# Editing a nanobody against a YmaF family protein

The surface this nanobody covers is made mostly of β-strands, with a few neighbouring loops, and mixes hydrophobic side chains with arginines. It belongs to a YmaF family protein from Bacillota, and the sequence used may be just one domain. All structures and binding outcomes here are computed, not measured.

Target sequence: MGFGFRPGGQRPPIKTHVHNYRTLTSFDVWHTHGMAGVTSPTINPGPRHVHSMEGKTTLVNGHVHSYKNITGPAIPTRPGFHIHRYYGTVAIAGRLPHIHRYMGFTSEAPDDNS

Starting nanobody: QVKLQESGGGLVQPGGSLRLSCASSVPLSSFIAMGWYRQAPGKQRELVAGITSFGETHYADSVKGRFTISRDDAKNTVFLQMNSLTTEDTAVYYCNAFADDDYGEYDYWGQGTQVTVSS

Predicted complex (target, then binder):
């Protein structure tokens, strides 16, 4: 009976994670949009990893805005867990062309390999 | 130069409350987000609560329901109301402000204020 025996040589896959996000855009042209989604898996694994986020806002006043962005680096919240800050500008859209700004924090997620 | 000054820390019994304040030398609209971090001896500094310039808030799961972050833009001040404190909340609490300008992203930090929860 031995410790650590690995008879096939296969390595387990590196676990990675995603975050949920939900926010409202800035109020511009007398409205705001909801913005929610799930980030990509971890980019550049490590204590300062990031995630990408992309999607479309909620439909308001007959239009949506597209967005694509990268979060800030991981911020510890408690041992083995973290969040990310994000901020940016949605793509121009609408019958009267305009933009909105957004900012927020992701949901908490476990660190990789935890 | 941006300066952040914390106040309101101290010694409190378990179950007690404290309110931390962070006064900024510049308008809070200068920042994308502000927050409170804490660090216990031998531990990593960790986010406790954050608030964006749009008023959206975030809390670490360990403090959710007990702590409330708020901002008073007229006073250039961010607050952390801490209720139902336990000994696990003992730490130095730091105010943070996050900005992005023409020269890049930057975090500003206060000097920290000690919170001690002890029976």
């Amino acid at each position: 009976m031995g410790f650590g025996f690995r008879p096939g040589g296969q390595r387990p896959p590196i676990k990675t994670h995603v975050h949920n996000y939900r926010t409202l855009t800035s109020f511009d042209v007398w409205h705001t949009h909801g913005m929610a989604g799930v980030t990509s898996p971890t980019i550049n694994p490590g204590p300062r990893h990031v995630h990408s986020m992309e999607g479309k806002t909620t439909l308001v006043n007959g239009h949506v805005h597209s967005y694509k962005n990268i979060t800030g680096p991981a911020i510890p919240t408690r041992p083995g867990f973290h969040i990310h800050r994000y901020y940016g500008t949605v793509a121009i859209a609408g019958r009267l062309p305009h933009i909105h700004r957004y900012m927020g924090f992701t949901s908490e997620a476990p660190d990789d390999n935890s | 130069q941006v300066k952040l000054q914390e106040s309101g820390g101290g010694l409190v019994q378990p179950g007690g409350s404290l309110r931390l304040s962070c006064a900024s030398s510049v308008p809070l609209s200068s920042f994308i987000a502000m927050g409170w971090y804490r660090q216990a001896p031998g531990k990593q500094r960790e986010l406790v609560a954050g608030i964006t310039s749009f008023g959206e808030t975030h809390y670490a799961d360990s403090v959710k329901g007990r702590f409330t972050i708020s901002r008073d833009d007229a006073k250039n001040t961010v607050f952390l109301q801490m209720n139902s404190l336990t000994t696990e909340d003992t730490a130095v609490y730091y105010c943070n402000a996050f900005a992005d300008d023409d020269y890049g992203e930057y975090d500003y930090w206060g000097q920290g204020t000690q919170v001690t929860v002890s029976s």

Residues are numbered sequentially along each chain, not by an antibody scheme. Every edit is to the nanobody and is made on the running best, which at first is the starting design.

## S53G

S53, in CDR2, only grazes the target's M103. What happens when its side chain is removed?

The design is predicted to bind more tightly and becomes the running best. G53 still just brushes M103, but the nanobody's neighbouring T52 now meets the target's G104. Glycine may let the loop settle closer to that strand.

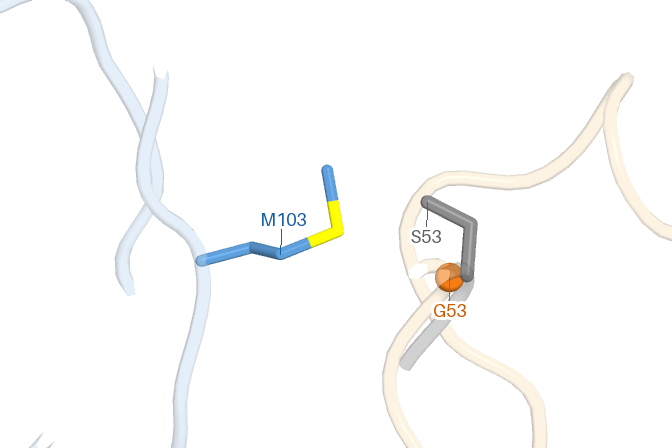
S53G beside the target's M103, with the old side chain gray, the new one orange and target residues blue. Each close-up shows one of several predicted models, with close polar atoms joined by dashes; the text goes by what most predictions agree on, which may be fewer bonds.

## F54M and D100L

F54, in CDR2, lies against the target's S26, R101, Y102 and M103, while D100, in CDR3, hydrogen-bonds to the target's Y87. How do methionine and leucine fare in their places?

Predicted binding is far weaker, and both edits are dropped. No reliable pose emerges. Losing either the ring or the polar group could be responsible.

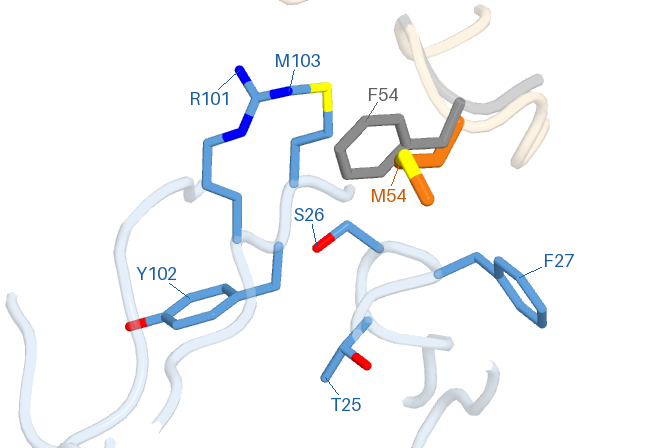
F54M, overlaid on the earlier pose, near the target's S26, R101, Y102 and M103.

## D100E

D100 rests against the target's Y87 as well as bonding to it. What does a longer acidic side chain do?

Predicted binding stays about the same, so the edit is not kept. E100 still touches Y87 without the hydrogen bond, which suggests that this bond is dispensable.

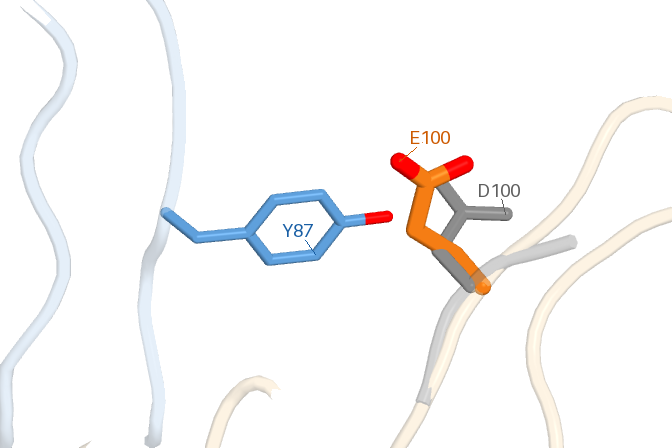
D100E next to the target's Y87.

## F98G

F98, in CDR3, sits against the target's R85 and Y87. What follows from replacing it with glycine?

The modelled interface deteriorates sharply, and F98 stays. The variant has no dependable pose. A phenyl ring suits the flat faces of arginine and tyrosine, and glycine probably leaves a gap there.

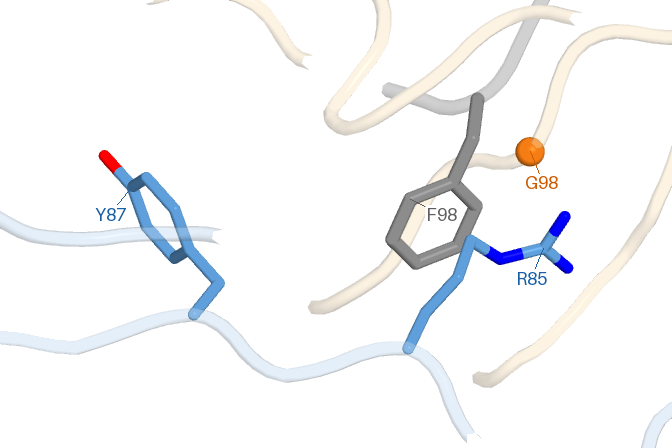
F98G with the target's R85 and Y87.

## M34Y

M34, in CDR1, has no consistent contact with the target. How does tyrosine change things?

This design is predicted to bind far more weakly and is set aside. Y34 only skims the target's F105, while the nanobody's A60 and D61 lose contact with the target's T77 and E108, respectively. Position 34 usually faces a nanobody's core, so a bulky ring may distort the binding face from behind.

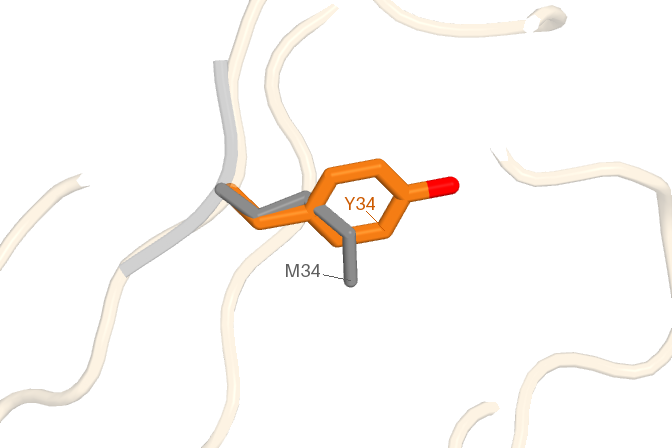
M34Y, with no target residue near enough to be drawn.

## N96D

N96, at the base of CDR3, lightly touches the target's R85. What is the effect of a negative charge here?

The modelled interface is essentially unchanged, and N96 is retained. D96 forms a salt bridge with R85, while the nanobody's T52 loses its contact with the target's G104. The cost of stripping water from the new charge may offset the attraction.

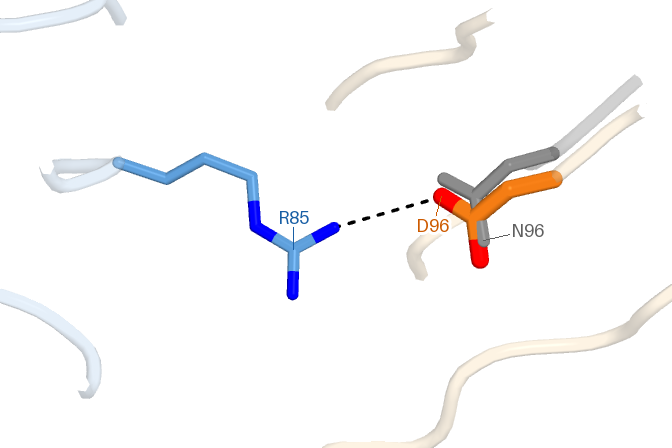
N96D beside the target's R85.

## F54Y

The ring of F54 contacts the target's S26, R101, Y102 and M103. What happens if it gains a hydroxyl?

Binding is predicted to be much weaker, so phenylalanine remains. The complex cannot be modelled with confidence. The site may lack the room, or a bonding partner, for a polar tip.

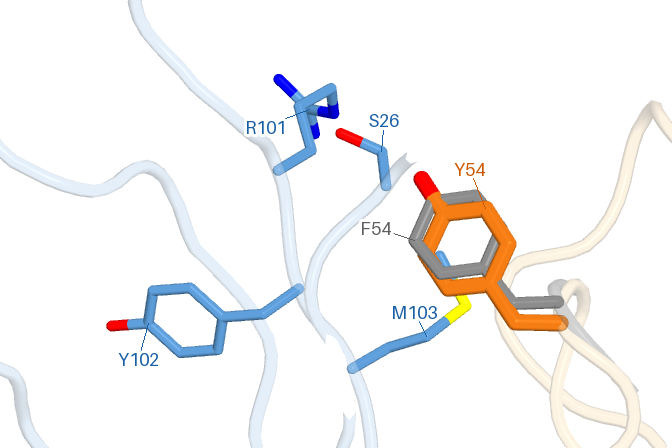
F54Y among the target's S26, R101, Y102 and M103.

## E105V and D107W

In CDR3, E105 hydrogen-bonds to the target's Y87, and D107 forms a salt bridge with the target's R85. How does the design respond when both become hydrophobic?

The modelled interface deteriorates severely, and neither edit is kept. No convincing pose is found. Both polar interactions are ruled out at once, so their shares of the loss cannot be separated.

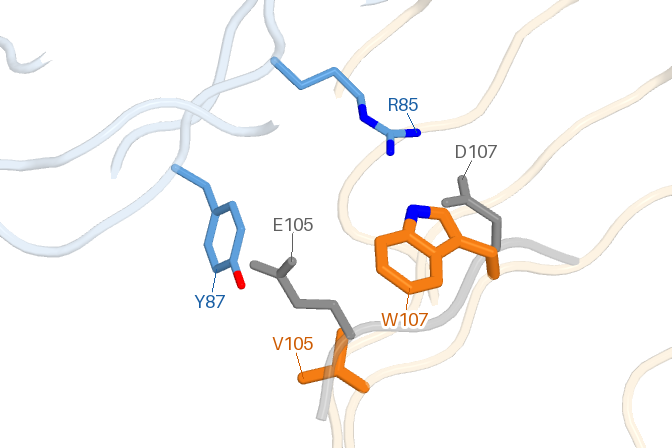
E105V and D107W, overlaid on the earlier pose, with the target's R85 and Y87.

## F98D

F98 touches the target's Y87 and positively charged R85. What does aspartate do in its place?

The design is predicted to bind far more weakly and is discarded. As with glycine, its pose is uncertain. Together, the two variants suggest that this position needs a broad contact surface, which an opposite charge cannot replace.

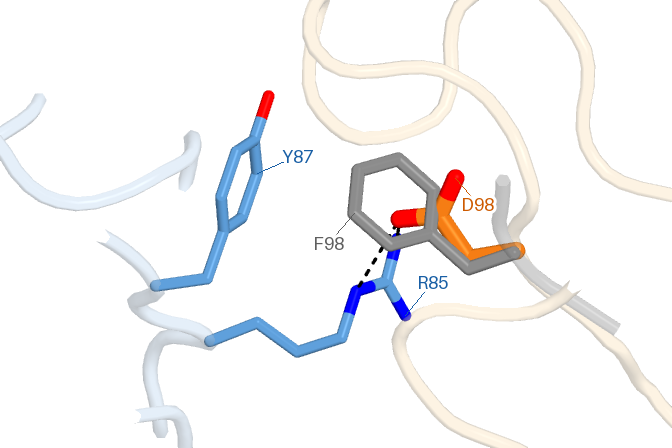
F98D next to the target's R85 and Y87.

## A33I and D100E

A33, in CDR1, just reaches the target's R85 and F105, and D100 bonds to the target's Y87. What comes of enlarging both?

The modelled interface improves, and both edits enter the running best. I33 fits against the target's R85, M103 and F105, while E100 touches Y87 without a hydrogen bond. The nanobody's L47 gains contact with F105 and its N96 bonds to R85, although T52 and F54 lose some contacts. Since D100E alone made little difference, the gain probably comes from isoleucine filling space that alanine left open.

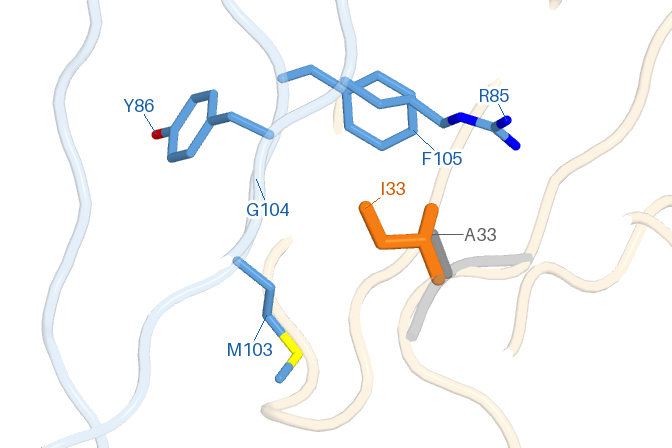
A33I near the target's R85, M103 and F105.

## I33V and H58K

I33 contacts the target's R85, M103 and F105, and H58, in CDR2, also meets F105. How do valine and lysine compare?

Predicted binding weakens, and the running best stands. V33 reaches only F105, which K58 also touches. The smaller side chain at 33 is a plausible cause, but lysine may contribute too.

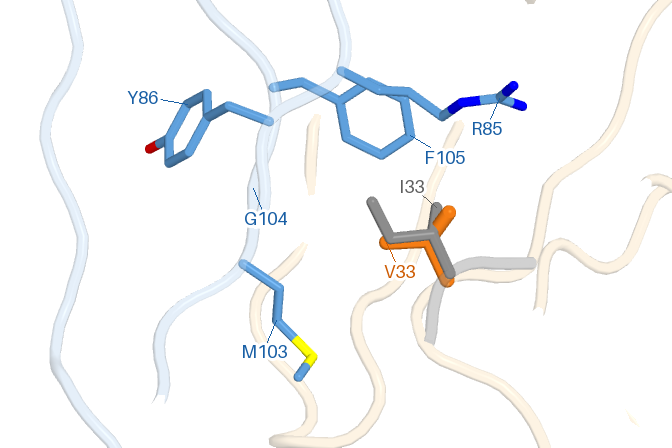
I33V with the target's R85, M103 and F105.

## I32T and E56D

I32, in CDR1, lies against the target's Y87 and M103. E56, in CDR2, hydrogen-bonds to the target's T23 and the backbone of L24. What happens with threonine and aspartate?

The design is predicted to bind about as well as before, and neither edit is carried forward. T32 keeps only M103, and D56 hardly reaches T23. Compensation may come from the nanobody's F54 regaining the target's Y102 and from E100 forming a salt bridge with the target's R101.

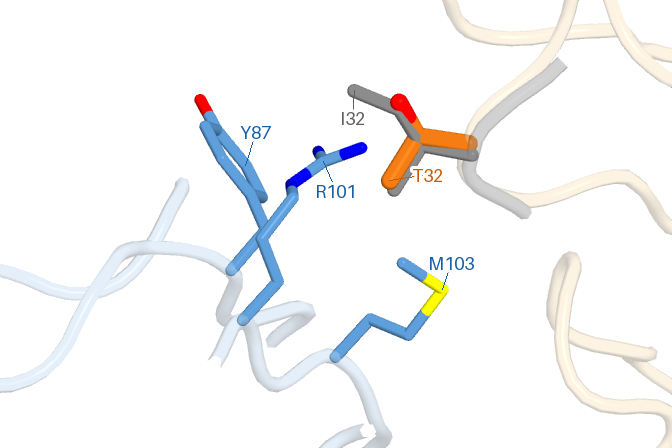
I32T near the target's Y87, R101 and M103.

## D107S

D107 pairs with the charge of the target's R85. How does a small, neutral serine fare?

Predicted binding falls steeply, so D107 stays. S107 makes no lasting target contact. With only this residue changed, the lost salt bridge is the likely explanation.

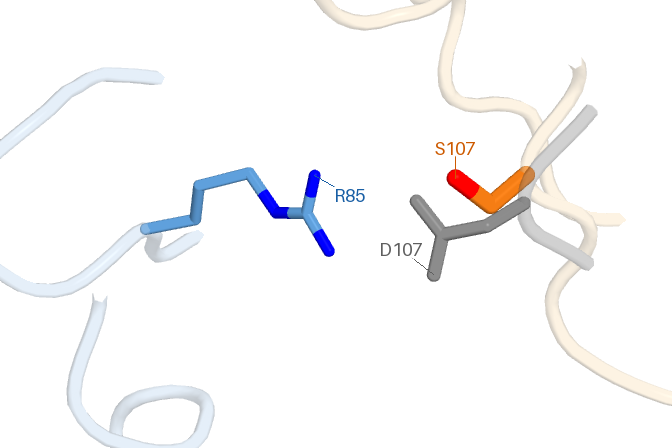
D107S and the target's R85.

## G53R and E56V

G53 brushes the target's M103, and E56 bonds to the target's T23 and L24. What do arginine and valine bring to CDR2?

The modelled interface deteriorates greatly, and both are rejected. The variant cannot be placed reliably. Arginine may crowd the loop, or valine may suit the polar site poorly. Lost hydrogen bonds alone seem insufficient, since the design with D56 also lacked them.

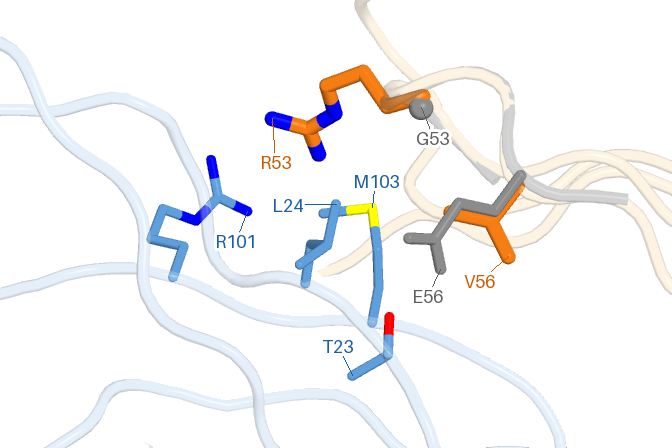
G53R and E56V, overlaid on the earlier pose, with the target's T23, L24, R101 and M103.

## N96D alongside I33 and E100

In the running best, N96 now hydrogen-bonds to the target's R85. What does aspartate do in this setting?

Predicted binding again holds level, and asparagine is kept. D96 trades the hydrogen bond for a salt bridge. R85 already pairs with the nanobody's D107, so a second acid may have little to add.

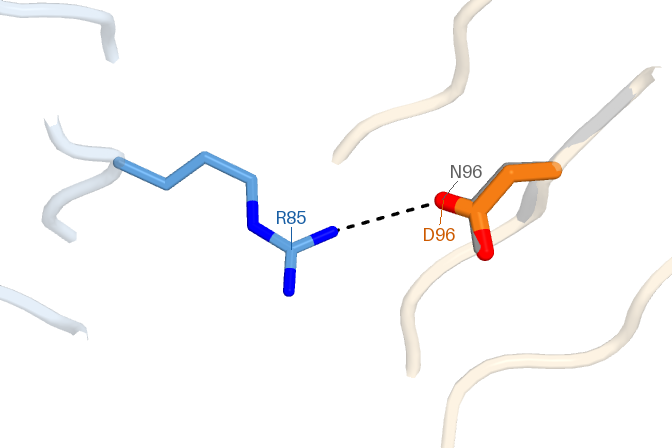
N96D facing the target's R85.

## I33L

I33 sits against the target's R85, M103 and F105. What happens when the branch in its side chain moves?

The modelled interface shows no real change, so I33 remains. L33 keeps all three contacts and adds the target's G104. Hydrophobic bulk seems to matter more here than exact shape.

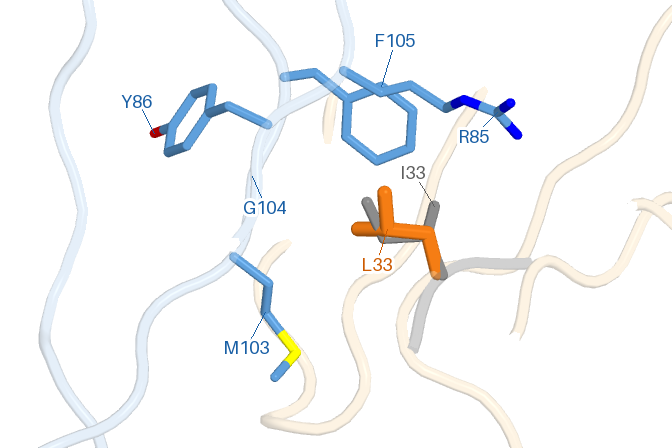
I33L beside the target's R85, M103, G104 and F105.

## H58W

H58 rests on the target's F105. How does tryptophan perform there?

This design is predicted to bind more tightly and becomes the running best. W58 spans the target's T77, I83 and F105, and the nanobody's T52 regains F105. The larger ring probably covers this mostly hydrophobic patch better, outweighing two lost contacts, from I33 to the target's M103 and from D61 to the target's E108.

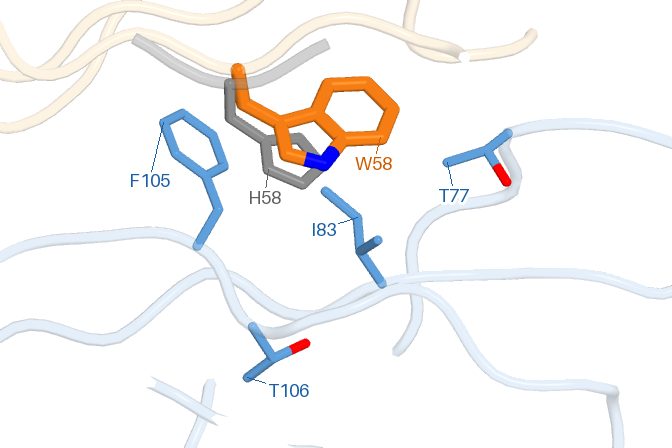
H58W with the target's T77, I83 and F105.

## I51P

I51, in CDR2, makes only glancing contact with the target's F105. What is the effect of proline?

Far weaker binding is predicted, and the edit is dropped. P51 has no stable target contact. The nanobody's F54 regains the target's Y102, but E46 loses the target's R78 and E56 loses its bond to T23. Proline lacks a backbone NH and may disrupt the strand supporting CDR2.

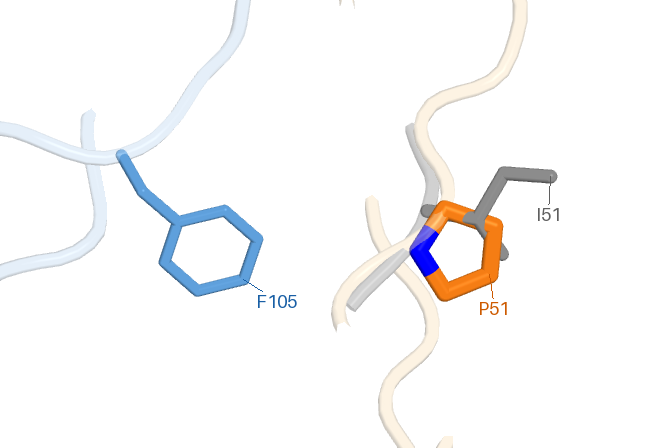
I51P near the target's F105.

## The overall best design

The best design carries A33I, S53G, H58W and D100E. It is predicted to bind far more tightly than the starting nanobody, with a confidently modelled interface.

Final nanobody: QVKLQESGGGLVQPGGSLRLSCASSVPLSSFIIMGWYRQAPGKQRELVAGITGFGETWYADSVKGRFTISRDDAKNTVFLQMNSLTTEDTAVYYCNAFAEDDYGEYDYWGQGTQVTVSS

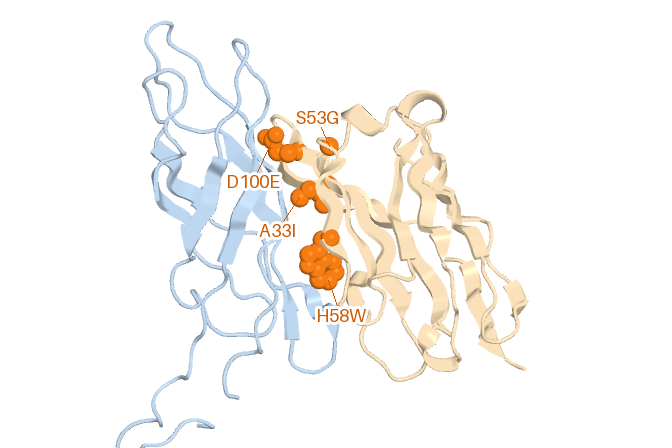
The final complex, with the target pale blue, the nanobody pale orange and side chains that differ from the start as orange spheres.

## What this target wants from a binder

The predictions favor hydrophobic coverage around the target's I83, M103 and F105, with isoleucine or leucine at nanobody position 33, tryptophan at 58, phenylalanine at 54 and glycine at 53. At the target's R85 and Y87, they favor the ring of F98 and the negative charge of D107. Position 96 accepts asparagine or aspartate, and position 100 accepts either acid. The framework residues Y37, Q44, E46 and L47 meet the target's strand from I75 to R78, but their side-chain preferences are untested.

The models argue against removing the ring at 98 or the charge at 107, and against a hydroxyl on F54. They also disfavor tyrosine at 34 and proline at 51, positions that hardly meet the target but probably support the residues that do.